Client: What is the target?

Consultant: It is a TATA-box-binding protein-like protein from Cottioidei, possibly just one domain of it. The site is mostly a surface of strands, flanked by loops and helices.

Client: I am starting from a helical minibinder of 93 residues.

Target sequence: MEDSVLERYFQKNSSRAEPEEAFMDLLPDELLTLCKDNSQNVSAEFPAQPETPVTPVTFVTPETRDRQQPDIVFQIHNVVSTIKLGCSLDLLHIGRRARNTEYRPKVFQALTMRIRKPPTTAQFYKSGSMVCLGAKSEEQSRVAAWRFFRIMQKLGLPVRFLDFKIQNIVASCETFPVRLEQLARYQPCSYQPELFKGLHLRVVPSATVTMFSSGKMVVSGAKSLDAVRRALGTMCSIVRRFGR

Starting binder: SDEEVEKIKKQLKVKFEKLEKKKEEADPDQAALYQNLIDALKKLITDPSALEEVIEVENMIISSIIEKGQGEEIVELQMLVNQIKVLIEELNQ

Modelled complex:
Amino acid sequence: MEDSVLERYFQKNSSRAEPEEAFMDLLPDELLTLCKDNSQNVSAEFPAQPETPVTPVTFVTPETRDRQQPDIVFQIHNVVSTIKLGCSLDLLHIGRRARNTEYRPKVFQALTMRIRKPPTTAQFYKSGSMVCLGAKSEEQSRVAAWRFFRIMQKLGLPVRFLDFKIQNIVASCETFPVRLEQLARYQPCSYQPELFKGLHLRVVPSATVTMFSSGKMVVSGAKSLDAVRRALGTMCSIVRRFGR
Amino acid sequence: SDEEVEKIKKQLKVKFEKLEKKKEEADPDQAALYQNLIDALKKLITDPSALEEVIEVENMIISSIIEKGQGEEIVELQMLVNQIKVLIEELNQ
Repeated sequence: MEDSVLERYFQKNSSRAEPEEAFMDLLPDELLTLCKDNSQNVSAEFPAQPETPVTPVTFVTPETRDRQQPDIVFQIHNVVSTIKLGCSLDLLHIGRRARNTEYRPKVFQALTMRIRKPPTTAQFYKSGSMVCLGAKSEEQSRVAAWRFFRIMQKLGLPVRFLDFKIQNIVASCETFPVRLEQLARYQPCSYQPELFKGLHLRVVPSATVTMFSSGKMVVSGAKSLDAVRRALGTMCSIVRRFGR
Repeated sequence: SDEEVEKIKKQLKVKFEKLEKKKEEADPDQAALYQNLIDALKKLITDPSALEEVIEVENMIISSIIEKGQGEEIVELQMLVNQIKVLIEELNQ
């Protein structure tokens, strides 16, 4: 006899035919590879290195510059992604059959679902759109989105995994103290320290970098890790001359 | 329909109250940013060009949260802002 829908829903981590392996067998091989290769730390595939221009330690970037090129180590705080499930969803029905959900249509039209591996949140809409939040890498976001899709599929819904897109990456890194007032004189930027201590610079194509005098930088609005790397690299290059 | 519009307005009121609570719990510099976000989102109800202002202010709040070591609050903030934007879009259809 079945256990509960909860057991199947939660990917039964025991009995049925090596349960975690059975769940992993349902994932595309590409995603399984990403899960196995995903370390706990997201670096720009460069080693974690100090980037100080005073003591250049690493020079591994293939860009043509002839100087040392520090590797930028950053922390991802959130990856927001979306998919289309390709069919309409009965959110009330789903909310009754899945335990880790909250559906309060008087408060909001989407059903909220959470999973622990990776620890993420999904919001499902009647249209079949899904928003995935809380991942700490692009790979985690895709794996999470796939697992949310599989849960819907295991509930018997005729869902598909369509149009996966990274919508927003929030990341940060530490550099060195910076003279923001001097930087603002030489660079088109938004800096009003009476209102907000951070200096804002828009960087291609949609990312914004906020620079604090302490050396902390925050990237928001980026749609790929490459965009994060470019935004941080651009800001590091700009601020190098304004170090304390 | 009129009934759906009133339902959406009630949902928006609840979400704005959550933002007001975040403002009340924040320190003074973050509270000012939350007020700017609330104002920009209210402007977005009638003026679609306010979306750029909403994005900018949200980025300022995100940056402040991270600078203060409060990074665990990012997901909740972004979820709440996204919910408000979705409701506004549906209100205008």

How do they fit together?

Consultant: All structures and outcomes here are predictions, with no binding measurements behind them. The binder's helix 3 lies across the target's H77, V170, F196, T210, F212 and V218, while helix 4 meets N78, Q123 and the F108 loop. Helix 1 also touches that loop, and helix 2 reaches F196. Each mutant is built on the incumbent, the best design so far, and compared with it.

Client: What does G71Y/Q83M do to the binder?

Consultant: Predicted binding is essentially unchanged, so the starting design remains the incumbent. Both positions are in helix 4. Tyrosine rests against the target's H77, which glycine only grazes, and methionine takes over glutamine's contact with F108. The added contact brings the pair no net benefit.

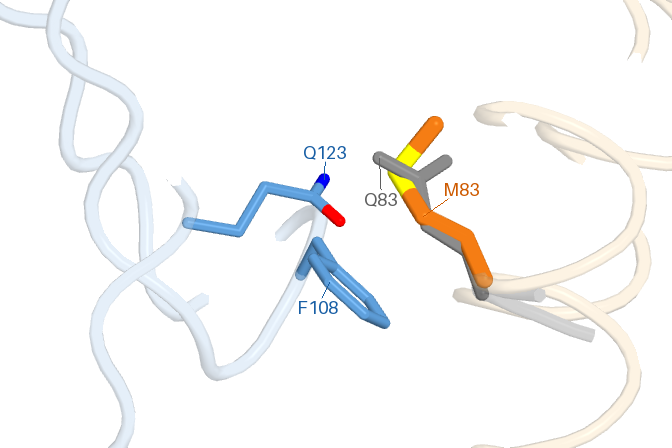
Q83M near the target's F108 and Q123, with the old side chain gray, the new one orange and target residues blue. Each close-up shows one of several predicted models, with close polar atoms joined by dashes; a bond that most other predictions lack is treated as absent in the text.

Client: And Q83I?

Consultant: It scores below the incumbent. Glutamine lies against the target's F108, but isoleucine gives no reliable pose, so its contacts are uncertain. Branching close to the backbone may fit poorly here.

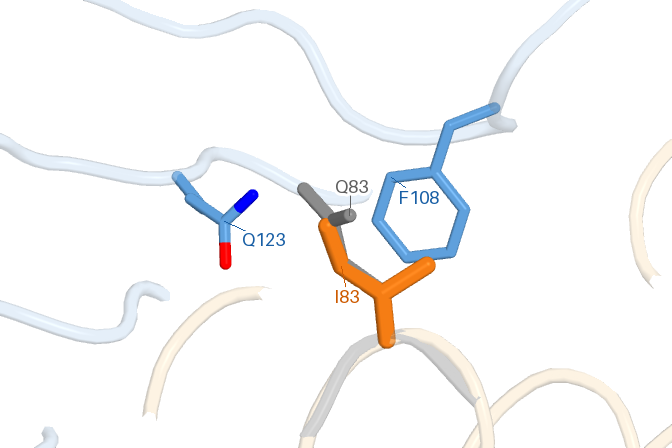
Q83I laid onto the earlier design's pose, beside the target's F108 and Q123.

Client: What about Q83Y?

Consultant: This is expected to reduce affinity, and it is dropped. Again no trustworthy pose replaces the one with glutamine on the target's F108. Since methionine appears tolerated, I infer that the spot suits a flexible, unbranched chain more than a rigid ring.

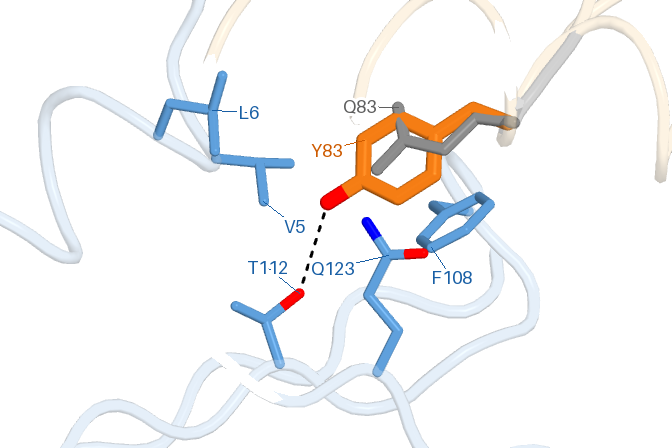
Q83Y with the target's V5, L6, F108, T112 and Q123.

Client: How does N59Q fare?

Consultant: Predicted affinity rises, making this the incumbent. In helix 3, asparagine hydrogen-bonds to the target's S220. Glutamine, one carbon longer, instead bonds to and lies against T208, and the pose shifts. The extra reach may let the helix settle more comfortably on the strands.

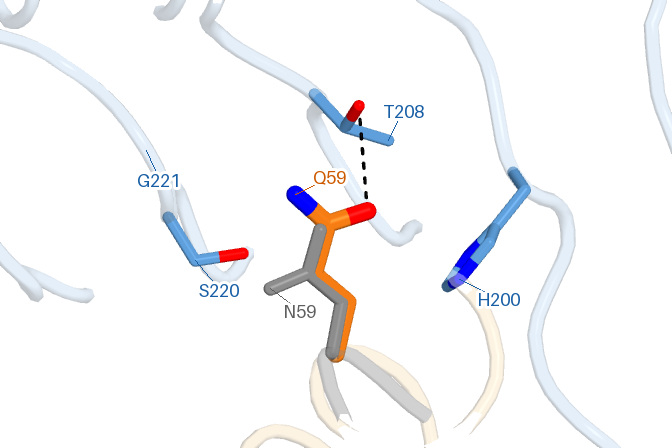
N59Q among the target's H200, T208, S220 and G221.

Client: What happens with E52M/E56R?

Consultant: Predicted binding is stronger, and both mutations are carried forward. The contacts do not explain it. In helix 3, position 52 has no lasting target contact either way, and arginine loses E56's faint touch on the target's H200. The pose moves, and replacing two acidic residues might matter, but neither mutation can be credited alone.

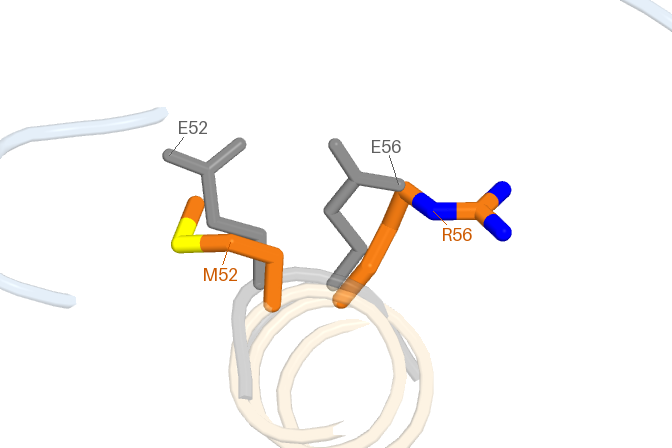
E52M/E56R, with no target residue close enough to draw.

Client: And N82L?

Consultant: It is expected to enhance affinity and joins the incumbent. Asparagine in helix 4 only brushes the target's F10, Q123 and Y125. In a shifted pose, leucine nestles against Y9, F10 and V131. Those aromatic and aliphatic neighbours probably suit a hydrophobic side chain better than an amide, which is costly to take out of water.

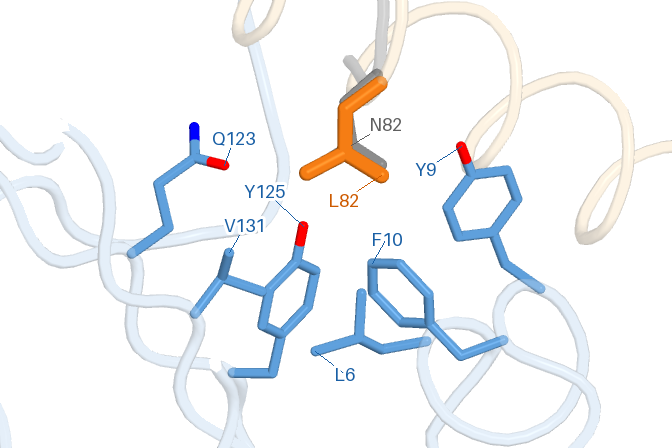
N82L with the target's L6, Y9, F10, Q123, Y125 and V131.

Client: What does Q11R/L33Q do?

Consultant: It scores level with the incumbent and is not kept. In helix 1, arginine preserves the hydrogen bond to the target's P105 backbone and the V107 contact, trading K106 for Q109. In helix 2, glutamine stays on F196 as leucine does and adds a bond to the L195 backbone. Largely preserved contacts may explain the tie.

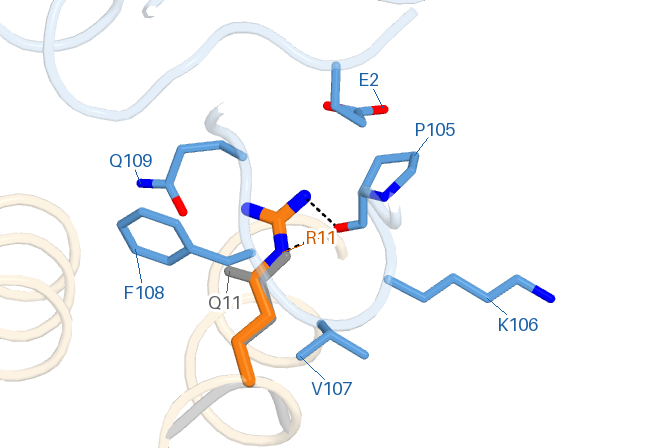
Q11R beside the target's E2 and P105 to Q109, with the old binder laid onto the new pose.

Client: How about Q93I?

Consultant: Predicted affinity holds about steady, so the incumbent stays. The binder's terminal glutamine skims the target's V5 and R8, whereas isoleucine finds no consistent partner as the pose shifts. This end seems to contribute little.

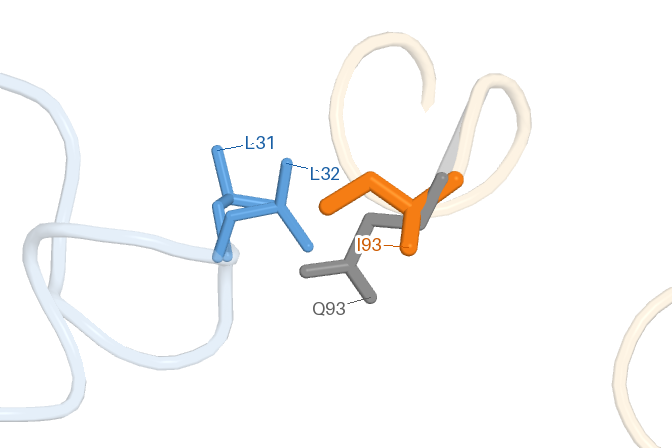
Q93I with the target's L31 and L32, the old binder laid onto the new pose.

Client: What is the outcome for M79G/L87N?

Consultant: Predicted affinity falls sharply, and the pair is discarded. In helix 4, M79 covers the target's Q123 and L133, which glycine hardly reaches. L87 sits on F108, whereas asparagine only grazes V107 and Q109. The pose shifts: the binder's K15 gains a bond to the V107 backbone, but its Q59 loses packing against T208 and its V86 against F108. Lost hydrophobic surface is a likely cause, and glycine may also loosen the helix, though the two mutations cannot be separated.

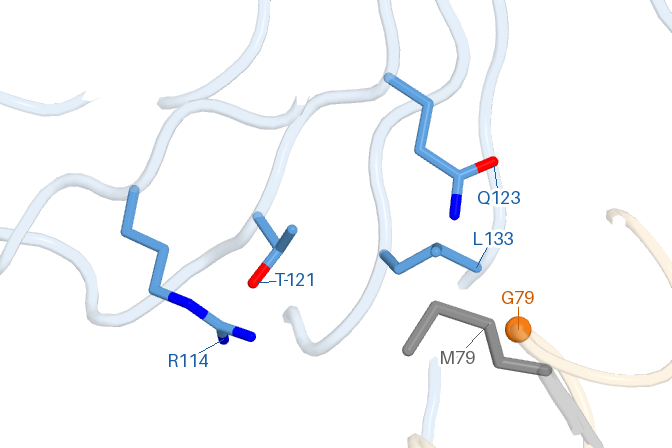
M79G facing the target's R114, T121, Q123 and L133.

Client: And Q59V?

Consultant: No real change in affinity is predicted, so glutamine stays. In the incumbent it hydrogen-bonds to both the side chain and backbone of the target's T208, and lies against T208 and S220. Valine keeps only the S220 contact. Those bonds therefore look dispensable, perhaps because they barely repay the cost of shedding water.

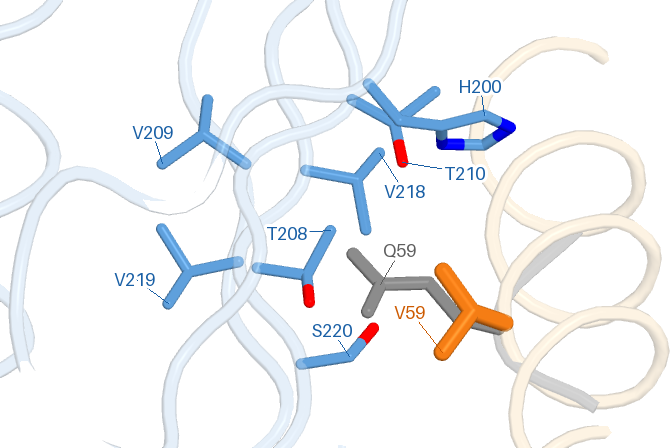
Q59V with the target's H200, T208 to T210 and V218 to S220.

Client: What about I62K/Q83V?

Consultant: This mutant scores far below the incumbent and is set aside. Helix 3 gives up isoleucine's contact with the target's V170 for a lysine hydrogen bond to S220, and the pose changes. Valine at 83 still meets F108, but branches like the isoleucine tried there. A charge on a hydrophobic patch, that branching, or both could be responsible.

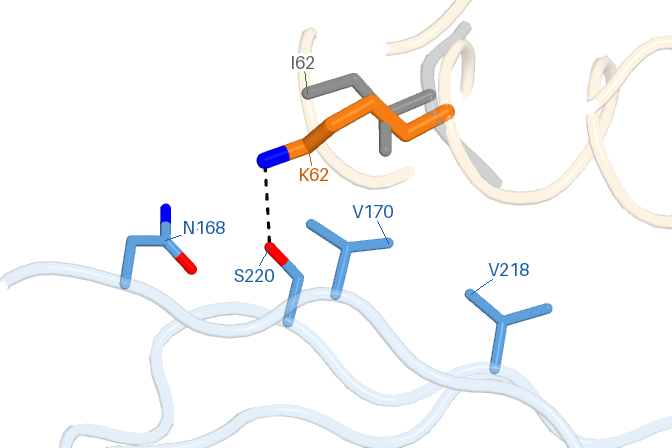
I62K near the target's N168, V170, V218 and S220.

Client: How does E67N compare?

Consultant: Predicted binding is weaker, so E67 is retained. Both side chains lean on the target's F212 from helix 3, leaving the contacts with no clear explanation. Glutamate's length, or its charge near the target's K216, may help.

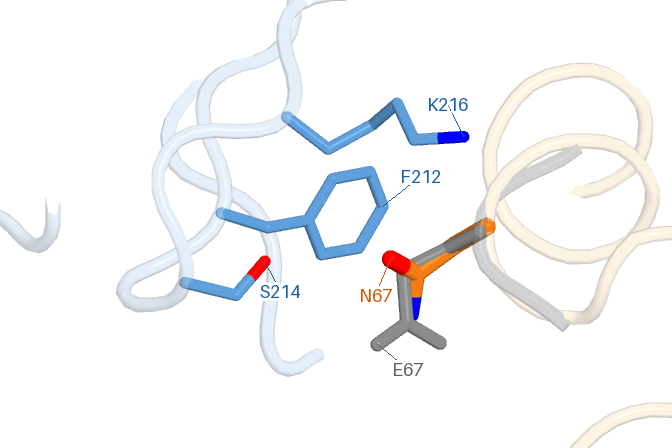
E67N beside the target's F212, S214 and K216.

Client: What does V75T/K85I do?

Consultant: It is expected to reduce affinity greatly, and the incumbent stands. In helix 4, threonine keeps valine's contacts with the target's L133 and G134 but loses N78. Isoleucine still touches Y9 but cannot make lysine's hydrogen bond to it. Elsewhere, the binder's Q11 gains a bond to the K106 backbone, its E58 one to Y9, and its I74 a contact with H77. Against that, its Q59 stops packing against T208, M79 leaves L133, and the I66 backbone loses its bond to K216. Either mutation could drive this rearrangement.

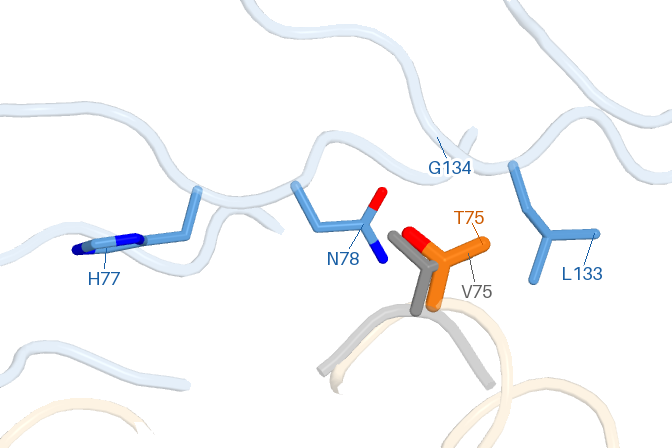
V75T with the target's H77, N78, L133 and G134.

Client: And K15E/I66V?

Consultant: Predicted binding is much weaker, so neither is kept. K15 in helix 1 lies along the target's V107 and F108, which glutamate scarcely touches. In helix 3, valine retains I66's contacts with H77 and V218, but the backbone bond to K216 disappears. As the pose shifts, the binder's Q11, Q59 and V86 lose packing against K106, T208 and F108, respectively. Shorter side chains or the reversed charge may unseat the binder.

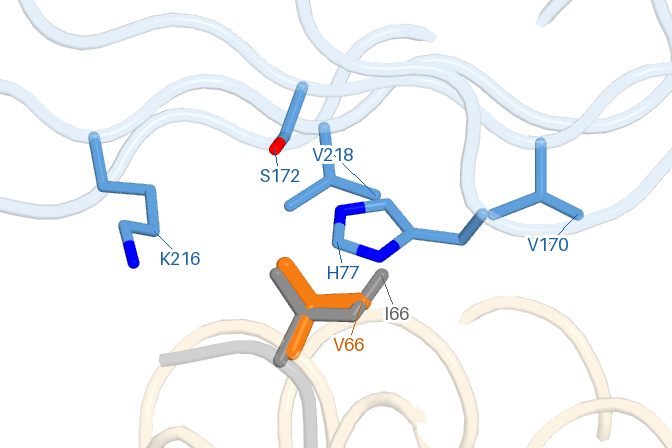
I66V among the target's H77, V170, S172, K216 and V218.

Client: What happens with M52F/Q59R?

Consultant: Predicted affinity rises, and this becomes the incumbent. Phenylalanine lightly touches the target's R16, where methionine has no stable partner. In a shifted pose, arginine keeps a hydrogen bond to T208 and the S220 contact, but gives up glutamine's backbone bond and packing at T208. Its charge might suit the target's nearby D29, but that is inference, and the gain belongs to the pair.

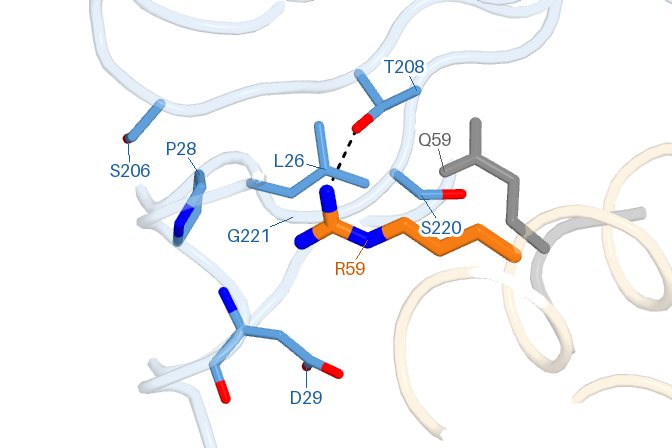
Q59R with the target's L26, P28, D29, S206, T208, S220 and G221.

Client: Which design is best overall?

Consultant: That one, E52F/E56R/N59R/N82L relative to the start. It scores far above the starting design, with a confidently predicted interface.

Final binder: SDEEVEKIKKQLKVKFEKLEKKKEEADPDQAALYQNLIDALKKLITDPSALFEVIRVERMIISSIIEKGQGEEIVELQMLVLQIKVLIEELNQ

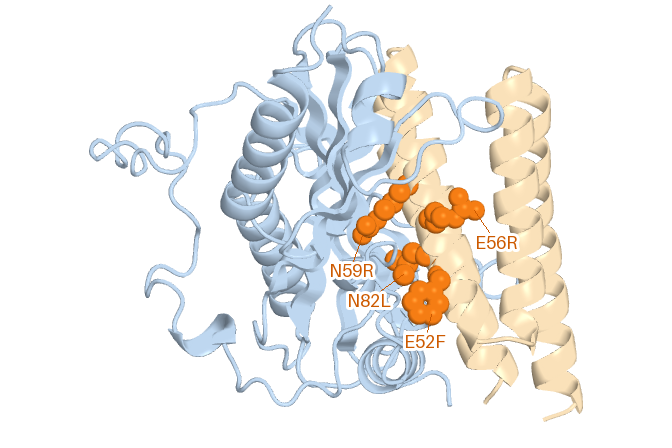
The final complex, with the target pale blue, the binder pale orange and side chains that differ from the start as orange spheres.

Client: So what does this target want from a binder?

Consultant: The predictions favor hydrophobic side chains along helices 3 and 4. Leucine at 82, against the target's V131, has direct support from a single mutation. The binder's I62 on V170, I66 on H77 and V218, V75 on G134, M79 on L133 and L87 on F108 also look worth keeping, as do K15 and K85, though all were changed only in pairs. The binder's M60, S63, Q78 and E90 contact the target at both start and finish but are untested.

At binder position 67, the predictions favor glutamate over asparagine, and at 83 a flexible, unbranched chain. Position 59 accepts glutamine, valine or arginine, the last in the best design alongside F52 and R56. Avoid branched or aromatic residues at 83, and be wary of shrinking the hydrophobic contacts or making them polar, since a new hydrogen bond does not reliably compensate in these models.